A lone tryptophan, among strands rich in serine and arginine, marks the binding site on the outer-membrane lipoprotein LolB from Burkholderiales.

Target sequence: MLSASLLGGCASVGQKAPVGAETLSGKLSVRVDASTNAPARSESGNFELKGTPDEGQLNLSSPLGTVLAQARWSGQRAWLTTSQGEIAYPDLDTLTQEMLGERLPVAALFDWLRGRPWPGAASQANAAPARPGFQQLGWSVDLARFSEGWITAQRAQPPTVTVRARVDAP

Starting minibinder, 63 residues: QGNFFLRLYFELSGKPPEYREYLRRAAERDPDPSALEQLDEVADALPPEEAAAWRALIEEFED

Predicted structure:
Amino acid sequence: MLSASLLGGCASVGQKAPVGAETLSGKLSVRVDASTNAPARSESGNFELKGTPDEGQLNLSSPLGTVLAQARWSGQRAWLTTSQGEIAYPDLDTLTQEMLGERLPVAALFDWLRGRPWPGAASQANAAPARPGFQQLGWSVDLARFSEGWITAQRAQPPTVTVRARVDAP
Amino acid sequence: QGNFFLRLYFELSGKPPEYREYLRRAAERDPDPSALEQLDEVADALPPEEAAAWRALIEEFED
Repeated sequence: MLSASLLGGCASVGQKAPVGAETLSGKLSVRVDASTNAPARSESGNFELKGTPDEGQLNLSSPLGTVLAQARWSGQRAWLTTSQGEIAYPDLDTLTQEMLGERLPVAALFDWLRGRPWPGAASQANAAPARPGFQQLGWSVDLARFSEGWITAQRAQPPTVTVRARVDAP
Repeated sequence: QGNFFLRLYFELSGKPPEYREYLRRAAERDPDPSALEQLDEVADALPPEEAAAWRALIEEFED
């Protein structure tokens, strides 16, 4: 009987900084479909995401690099800074409603944008031959074009929210 | 409501009421306007190079 032990250790080429210190940047799009009480909405811009789900920063800018908004969070507090000043929010989810037009699971986006499920909640990997990806927090995360830097996350429960990102190469 | 990024850009330029009115008019013509349609309603209020860059960004996501 042959024992096939594959050497584990596909070293990750381009190993990133230690967990909790990584920076992600790229282009982001958020679409919220129309509902009975609201028309469809669509947002897009450049983003830079730093830190961890517990302490971090999200910068949003125009395509030519004009900084539009900076979100910062630490502990159970969040702050949004724009040209109009700084506003404190009780939590990051409330801030994302203001910043992006819909409550987003920003804690999970740190891992989703790296092509993996967030360890803070249960997930279910898509079964072959379905498109690569997973389900988590009521979202479907599509990784079929992840090698090209694309991630799509969609919440199917109406109103449908679709987050698409093109993540920059390091 | 509306495009948060474009709204913030117009706030920096001192034109936020015009952005809301442009989006309202677009919604009356098409209750589910695309991002490009929303940009087209306000493009005249943007510098030409900024309008082109916003269009290119939005078009990248239209696939």

That tryptophan is the target's Trp150. The binder's helix 4 stretches from it to the target loop at Ser62, Pro63 and Leu64, while helix 1 lies against target Glu43, Leu68 and Met99. Every structure and outcome here reflects a model's computed view of the interface, with nothing measured in a lab. Each candidate mutates the incumbent, the best binder so far, and is compared with it.

## Candidate 1

Binder Phe4 in helix 1 touches target Glu43, Glu98 and Met99, and Leu57 in helix 4 lies against target Lys27, Ser44, Gly45 and Pro63. What do F4L and L57M do?

Prediction: The candidate outperforms in silico and becomes the incumbent. Leu4 keeps a backbone hydrogen bond to target Glu43 and packs against Met99 and Leu100, while Met57 retains all four neighbours. Aliphatic, adaptable side chains may suit these patches, though neither mutation is tested alone.

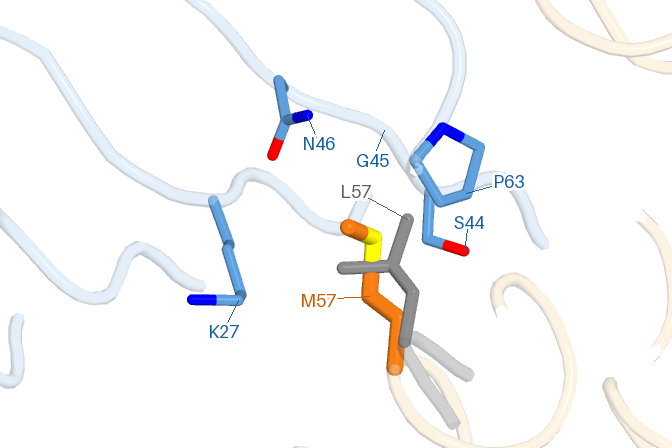
L57M, old side chain gray and new orange, with target Lys27, Ser44, Gly45 and Pro63 in blue. Dashes in these pictures mark polar contacts in a single prediction; the discussion ignores those that don't recur across predictions.

## Candidate 2

Binder Gln1 and Gly2 only graze the target, Leu4 meets its Met99 and Leu100, and Glu50 hydrogen-bonds to its Ser62 and Leu64 backbone. How do Q1M, G2A, L4R and E50R fare?

Prediction: Computed affinity falls sharply, and the binder cannot be placed reliably. Arginine probably suits neither the hydrophobic patch nor the loop, where it cannot accept hydrogen bonds as glutamate does.

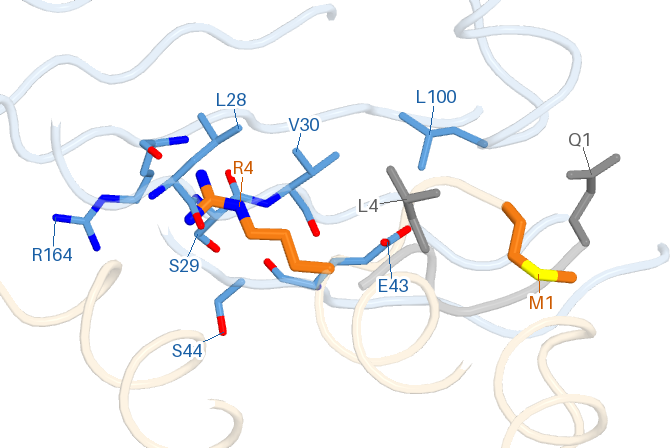
L4R and Q1M, overlaid on the incumbent's pose, near target Glu43 and Leu100.

## Candidate 3

Binder Glu11 rests against target Gln84, and Glu50 bonds to the target's Ser62 loop. What follows from E11M with E50R?

Prediction: This pair is predicted to bind far worse, again with no dependable placement. Suspicion falls on the shared E50R, although it never appears alone.

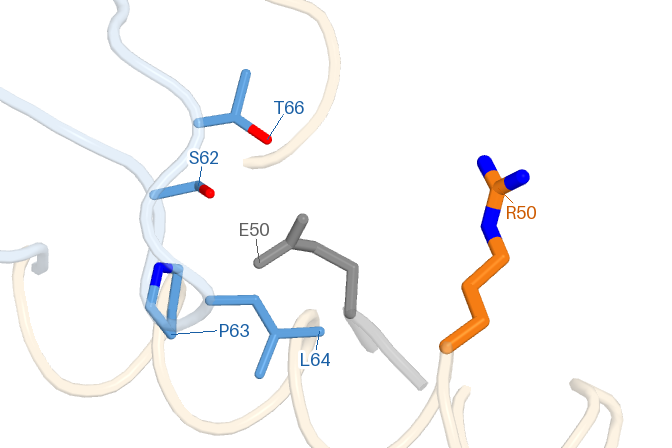
E50R, overlaid on the incumbent's pose, beside target Ser62, Leu64 and Thr66.

## Candidate 4

Binder Leu8 touches target Leu68 and Thr82, Asp32 pairs with target Arg31, Gln38 meets target Arg41 and Ser42, and Glu60 lies on target Trp150. What about L8I, D32E, Q38V and E60V?

Prediction: The set underperforms in silico. Ile8 trades target Thr82 for Met99 and Val60 touches target Lys27 and Trp150, but Glu32 and Val38 hold no lasting contact. Losing a salt bridge and Gln38's hydrogen bond may be the cost.

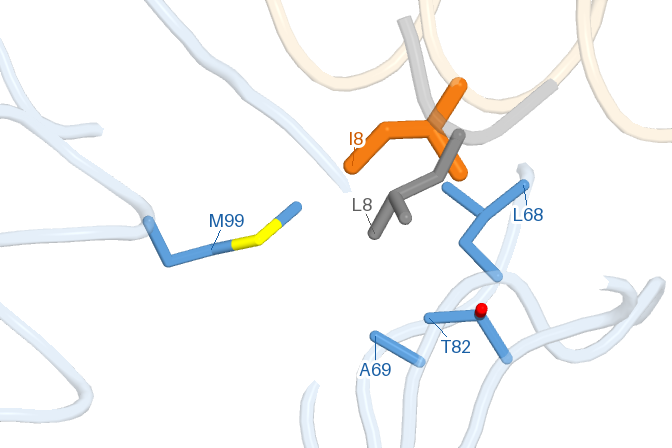
L8I among target Leu68, Thr82 and Met99.

## Candidate 5

Binder Leu12 in helix 1 touches target Ser83, while Pro16 in helix 2 has no regular partner. Where do L12K and P16L lead?

Prediction: Modelled affinity rises, and both mutations are carried forward. Lys12 keeps target Ser83, adds Thr66 and hydrogen-bonds to the Val67 backbone; Leu16 stays off the interface. Lysine, with a stem that packs and a tip that donates hydrogen bonds, is the likelier contributor, but an effect of Leu16 on the fold remains possible.

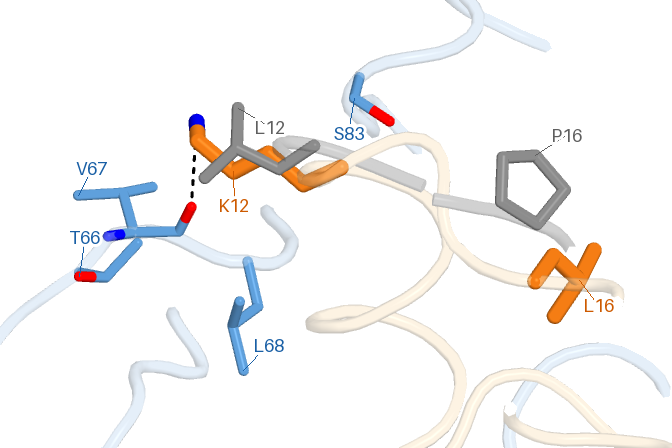
L12K and P16L with target Thr66, Val67 and Ser83.

## Candidate 6

Binder Asn3 now shares a backbone hydrogen bond with target Met99. Trp54 bonds to the target's Ser44 backbone and covers its Ser62 and Pro63. How do N3H and W54L compare?

Prediction: They are predicted to bind worse. His3 moves to target Arg41 and Glu43, and Leu54 touches target Ser44 and Pro63. Leucine lacks tryptophan's broad ring and hydrogen-bond donor, which may matter here.

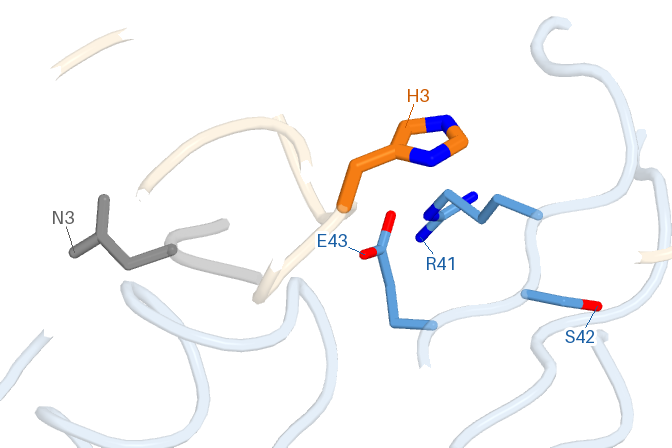
N3H near target Arg41, Ser42 and Glu43, with the old binder overlaid on the new pose.

## Candidate 7

Binder Tyr9 touches target Ser62, Thr66 and Leu68; Ala27 and Glu49 touch target Pro39 and Leu64, respectively. Phe61 nestles among target Lys27, Leu28, Ser29, Trp150, Arg164 and Ala165. What do Y9F, A27G, E49D and F61Y bring?

Prediction: The candidate underperforms badly in silico. Tyr61 gains target Arg166 but stops packing against Leu28, Arg164 and Ala165. Phe9 loses target Ser62, Gly27 disengages and Asp49 keeps its partner. The added hydroxyl may fit poorly beside Trp150, though glycine could also loosen helix 2.

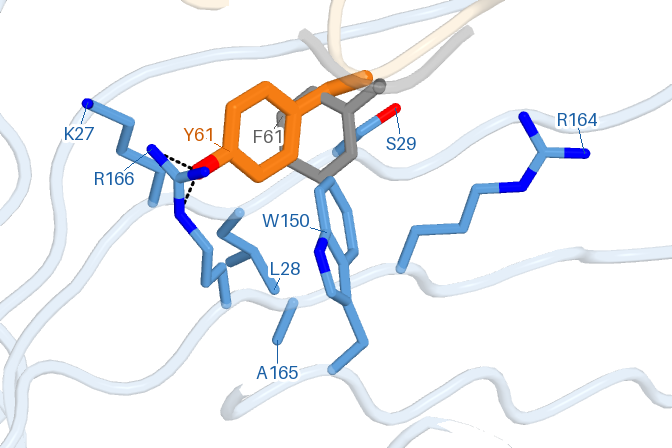
F61Y among target Lys27, Leu28, Trp150, Arg164 and Arg166.

## Candidate 8

Binder Gly2 skims the surface, Leu4 touches target Glu43 and Leu100, Pro31 bonds backbone to backbone with target Ala40, and Glu49 meets target Leu64. What happens with G2E, L4Q, P31V and E49L?

Prediction: Expected affinity falls steeply. Gln4 keeps target Glu43 but loses Leu100, Val31 lets go, and Glu2 and Leu49 make only glancing contact. A polar residue facing a hydrophobic patch is one plausible cause.

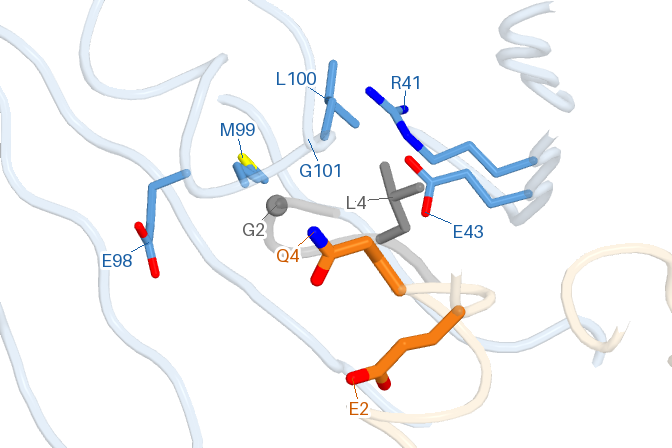
L4Q and G2E near target Arg41, Glu43, Met99 and Leu100.

## Candidate 9

Binder Leu4 lies by target Glu43 and Leu100, and Met57 between target Lys27, Ser44, Gly45 and Pro63. What if L4F and M57F make both aromatic?

Prediction: The result is predicted to bind worse. Phe4 touches target Met99 instead of Leu100. Phe57 keeps the same neighbours, but nearby binder Ala53 loses target Pro63, suggesting that the rigid ring nudges helix 4.

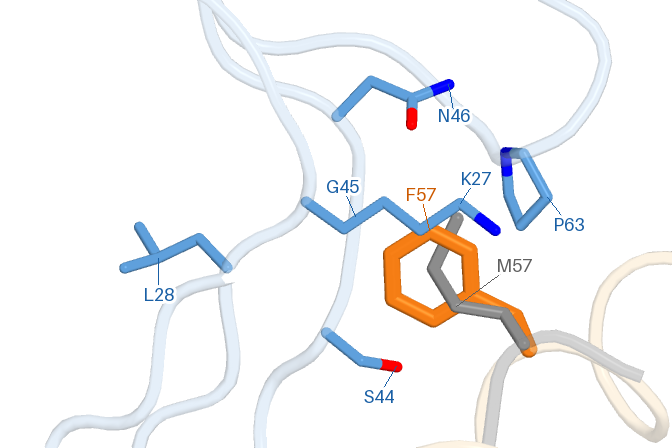
M57F between target Lys27, Ser44, Gly45 and Pro63.

## Candidate 10

Binder Gln38 touches target Arg41 and bonds to the Ser42 backbone, while Glu50 bonds to target Ser62 and touches Leu64. How does the site take Q38Y and E50W?

Prediction: The pair underperforms by a wide margin in silico. Tyr38 rests on target Arg41, and Trp50 on target Ser62, Leu64 and Thr66, but both hydrogen bonds vanish. Aromatic bulk seems a poor substitute for these polar contacts.

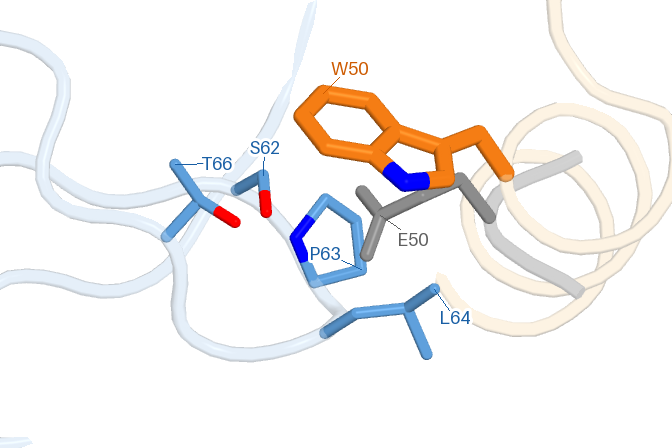
E50W against target Ser62, Leu64 and Thr66.

## Candidate 11

Binder Asn3 meets target Met99, and Phe5 sits among target Leu28, Glu43, Ser44, Gly45, Leu60 and Leu68. Binder Ala53 and Met57 both touch target Pro63. What comes of N3L, F5Y, A53G and M57F?

Prediction: Computed affinity falls a long way, with no trustworthy pose from which to read contacts. A buried hydroxyl at position 5 or a helix weakened by glycine could contribute.

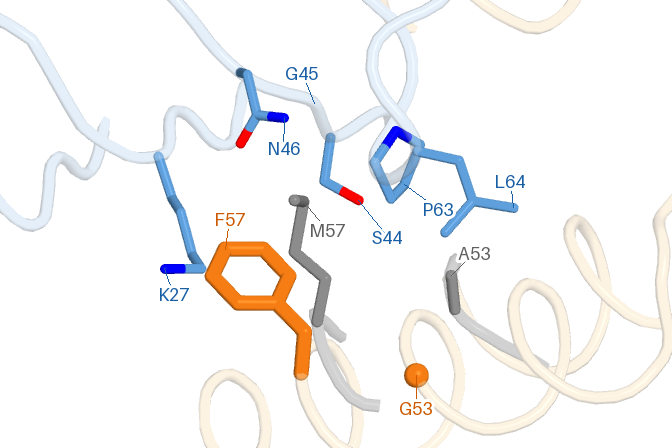
M57F and A53G, overlaid on the incumbent's pose, with target Lys27, Pro63 and Leu64.

## Candidate 12

Binder Gly2 brushes the target, Pro33's backbone bonds to target Arg31, and Trp54 and Met57 both meet target Ser44 and Pro63. What is the effect of G2P, P33R, W54F and M57F?

Prediction: This candidate is predicted to bind much worse. Pro2 and Arg33 scarcely reach the target. Both phenylalanines preserve their packing partners, but Phe54 cannot bond to target Ser44, and binder Ala53 again loses target Pro63. Helix 4 may be seated less well.

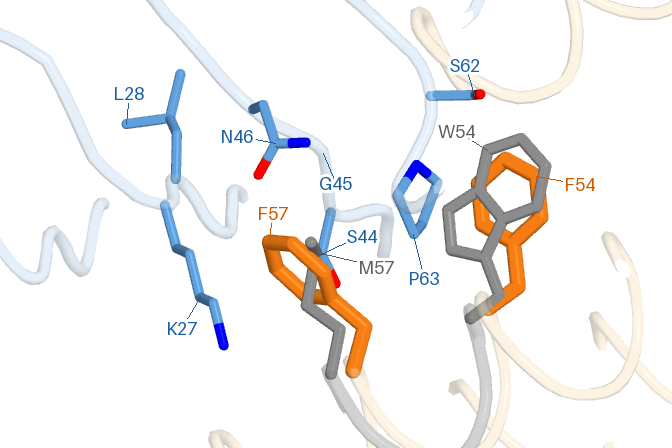
M57F and W54F with target Ser44, Gly45, Ser62 and Pro63.

## Candidate 13

Binder Phe5 spans the target's Glu43 strand and three of its leucines, while Ala27 touches target Pro39. How do F5V and A27K turn out?

Prediction: They underperform in silico. Val5 reaches only target Ser44, and the binder's Lys27 finds no stable partner. Valine is probably too short to fill the space left by the ring.

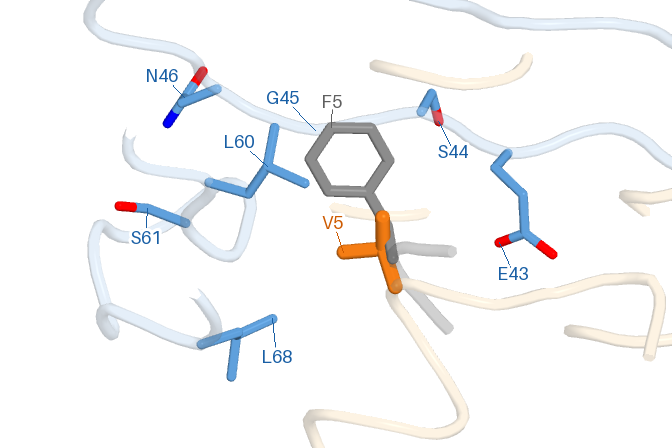
F5V among target Glu43, Ser44, Leu60 and Leu68.

## Candidate 14

Binder Ala35 grazes target Ser42. Glu60 lies on target Trp150 and forms salt bridges with its neighbours Lys27 and Arg166. What do A35V and E60W change?

Prediction: Modelled affinity falls. Val35 settles against target Ser42, and Trp60 touches all three of glutamate's partners without the salt bridges. This basic patch appears to favor charge over bulk, though binder Asp32 also loses its salt bridge.

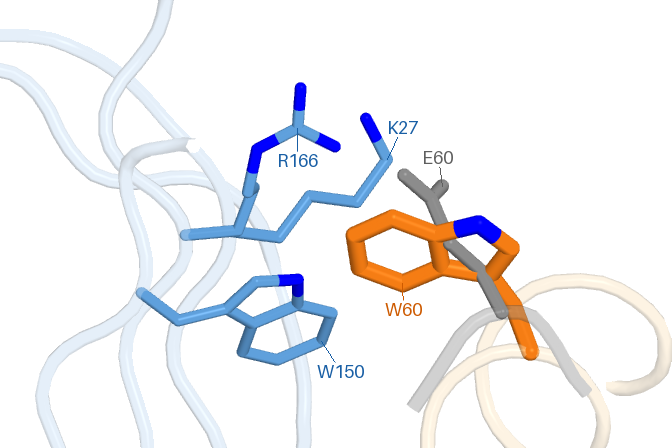
E60W beside target Lys27, Trp150 and Arg166.

## Candidate 15

Binder Ala27 touches target Pro39 and Gln38 meets target Arg41 and Ser42, while the binder's Asp44 and Ala45 in helix 3 lack steady partners. What about A27R, Q38L, D44P and A45G?

Prediction: The candidate is predicted to bind better and becomes the incumbent. Arg27 keeps target Pro39, and the other three make no lasting contact. Elsewhere, binder Asn3 and Leu4 regain hydrogen bonds to target Ser42 and Glu43, but so they do in candidate 10. The contacts do not explain this gain, especially as proline and glycine usually weaken helices.

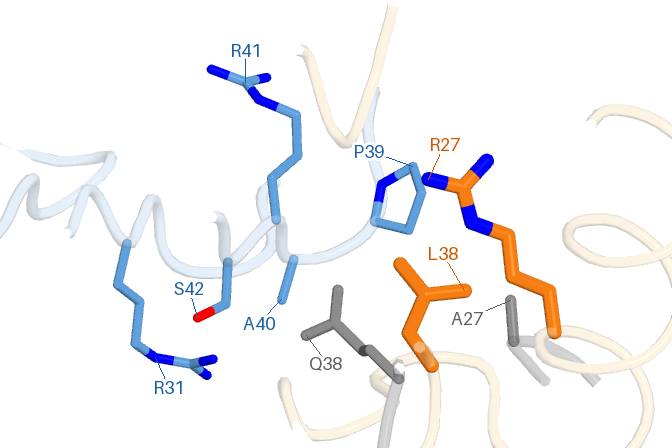
Q38L and A27R near target Pro39, Arg41 and Ser42.

## Candidate 16

Binder Lys12 engages target Thr66, Val67 and Ser83, and Met57 rests against target Lys27, Ser44, Gly45 and Pro63. Where do K12G and M57F leave the design?

Prediction: It underperforms in silico. Gly12 only brushes target Ser83. Phe57 adds target Leu28, yet binder Ala53 once more loses target Pro63. Either the missing lysine contacts or the ring's bulk could be responsible.

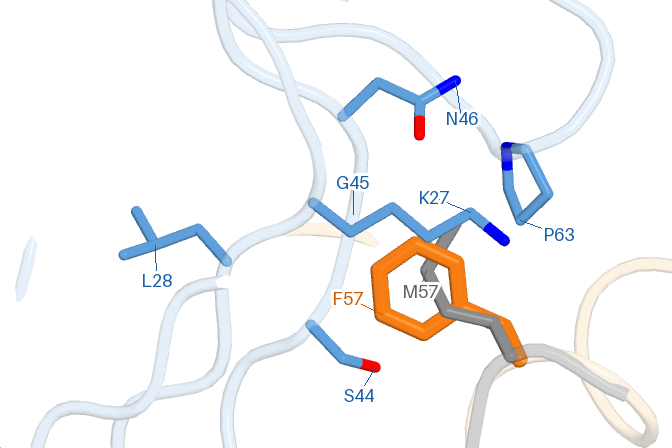
M57F with target Lys27, Leu28, Ser44 and Pro63.

## What the predictions favor

The overall best is candidate 15, which carries F4L, L12K, P16L, A27R, Q38L, D44P, A45G and L57M and is predicted to bind far better than the start, with a confidently modelled interface.

Final sequence: QGNLFLRLYFEKSGKLPEYREYLRRARERDPDPSALELLDEVAPGLPPEEAAAWRAMIEEFED

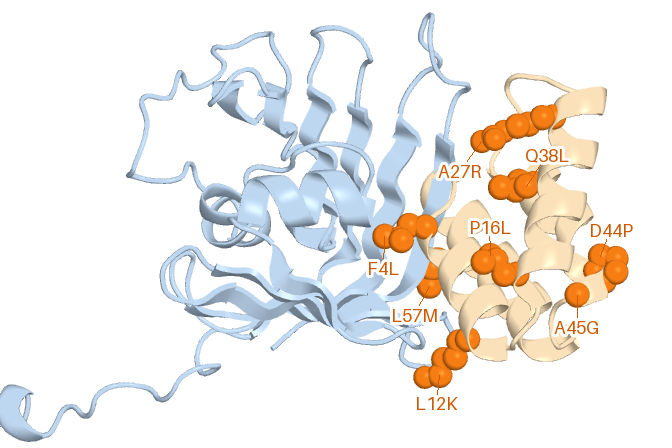
The final complex, target pale blue and binder pale orange, with side chains that differ from the start as orange spheres.

Because mutations always come in groups, each preference is an inference. On helix 1, the predictions favor leucine at position 4 against target Met99 and Leu100, phenylalanine at 5 against target Leu60 and Leu68, and lysine at 12 reaching the target's Val67 backbone. Binder Leu8 and Tyr9 complete the cover over target Leu68.

On helix 4, they favor glutamate at 50 to hydrogen-bond with the target's Ser62 loop, tryptophan at 54 to pack and donate a hydrogen bond, and flexible methionine at 57. Beside target Trp150, they favor an acid at 60 for target Lys27 and Arg166, and an unsubstituted phenyl ring at 61.

They disfavor polar or charged residues at binder position 4, a small side chain at 5, arginine or tryptophan at 50, and phenylalanine at 57. Along helix 4, trading a hydrogen bond or salt bridge for packing alone consistently accompanies weaker predicted binding.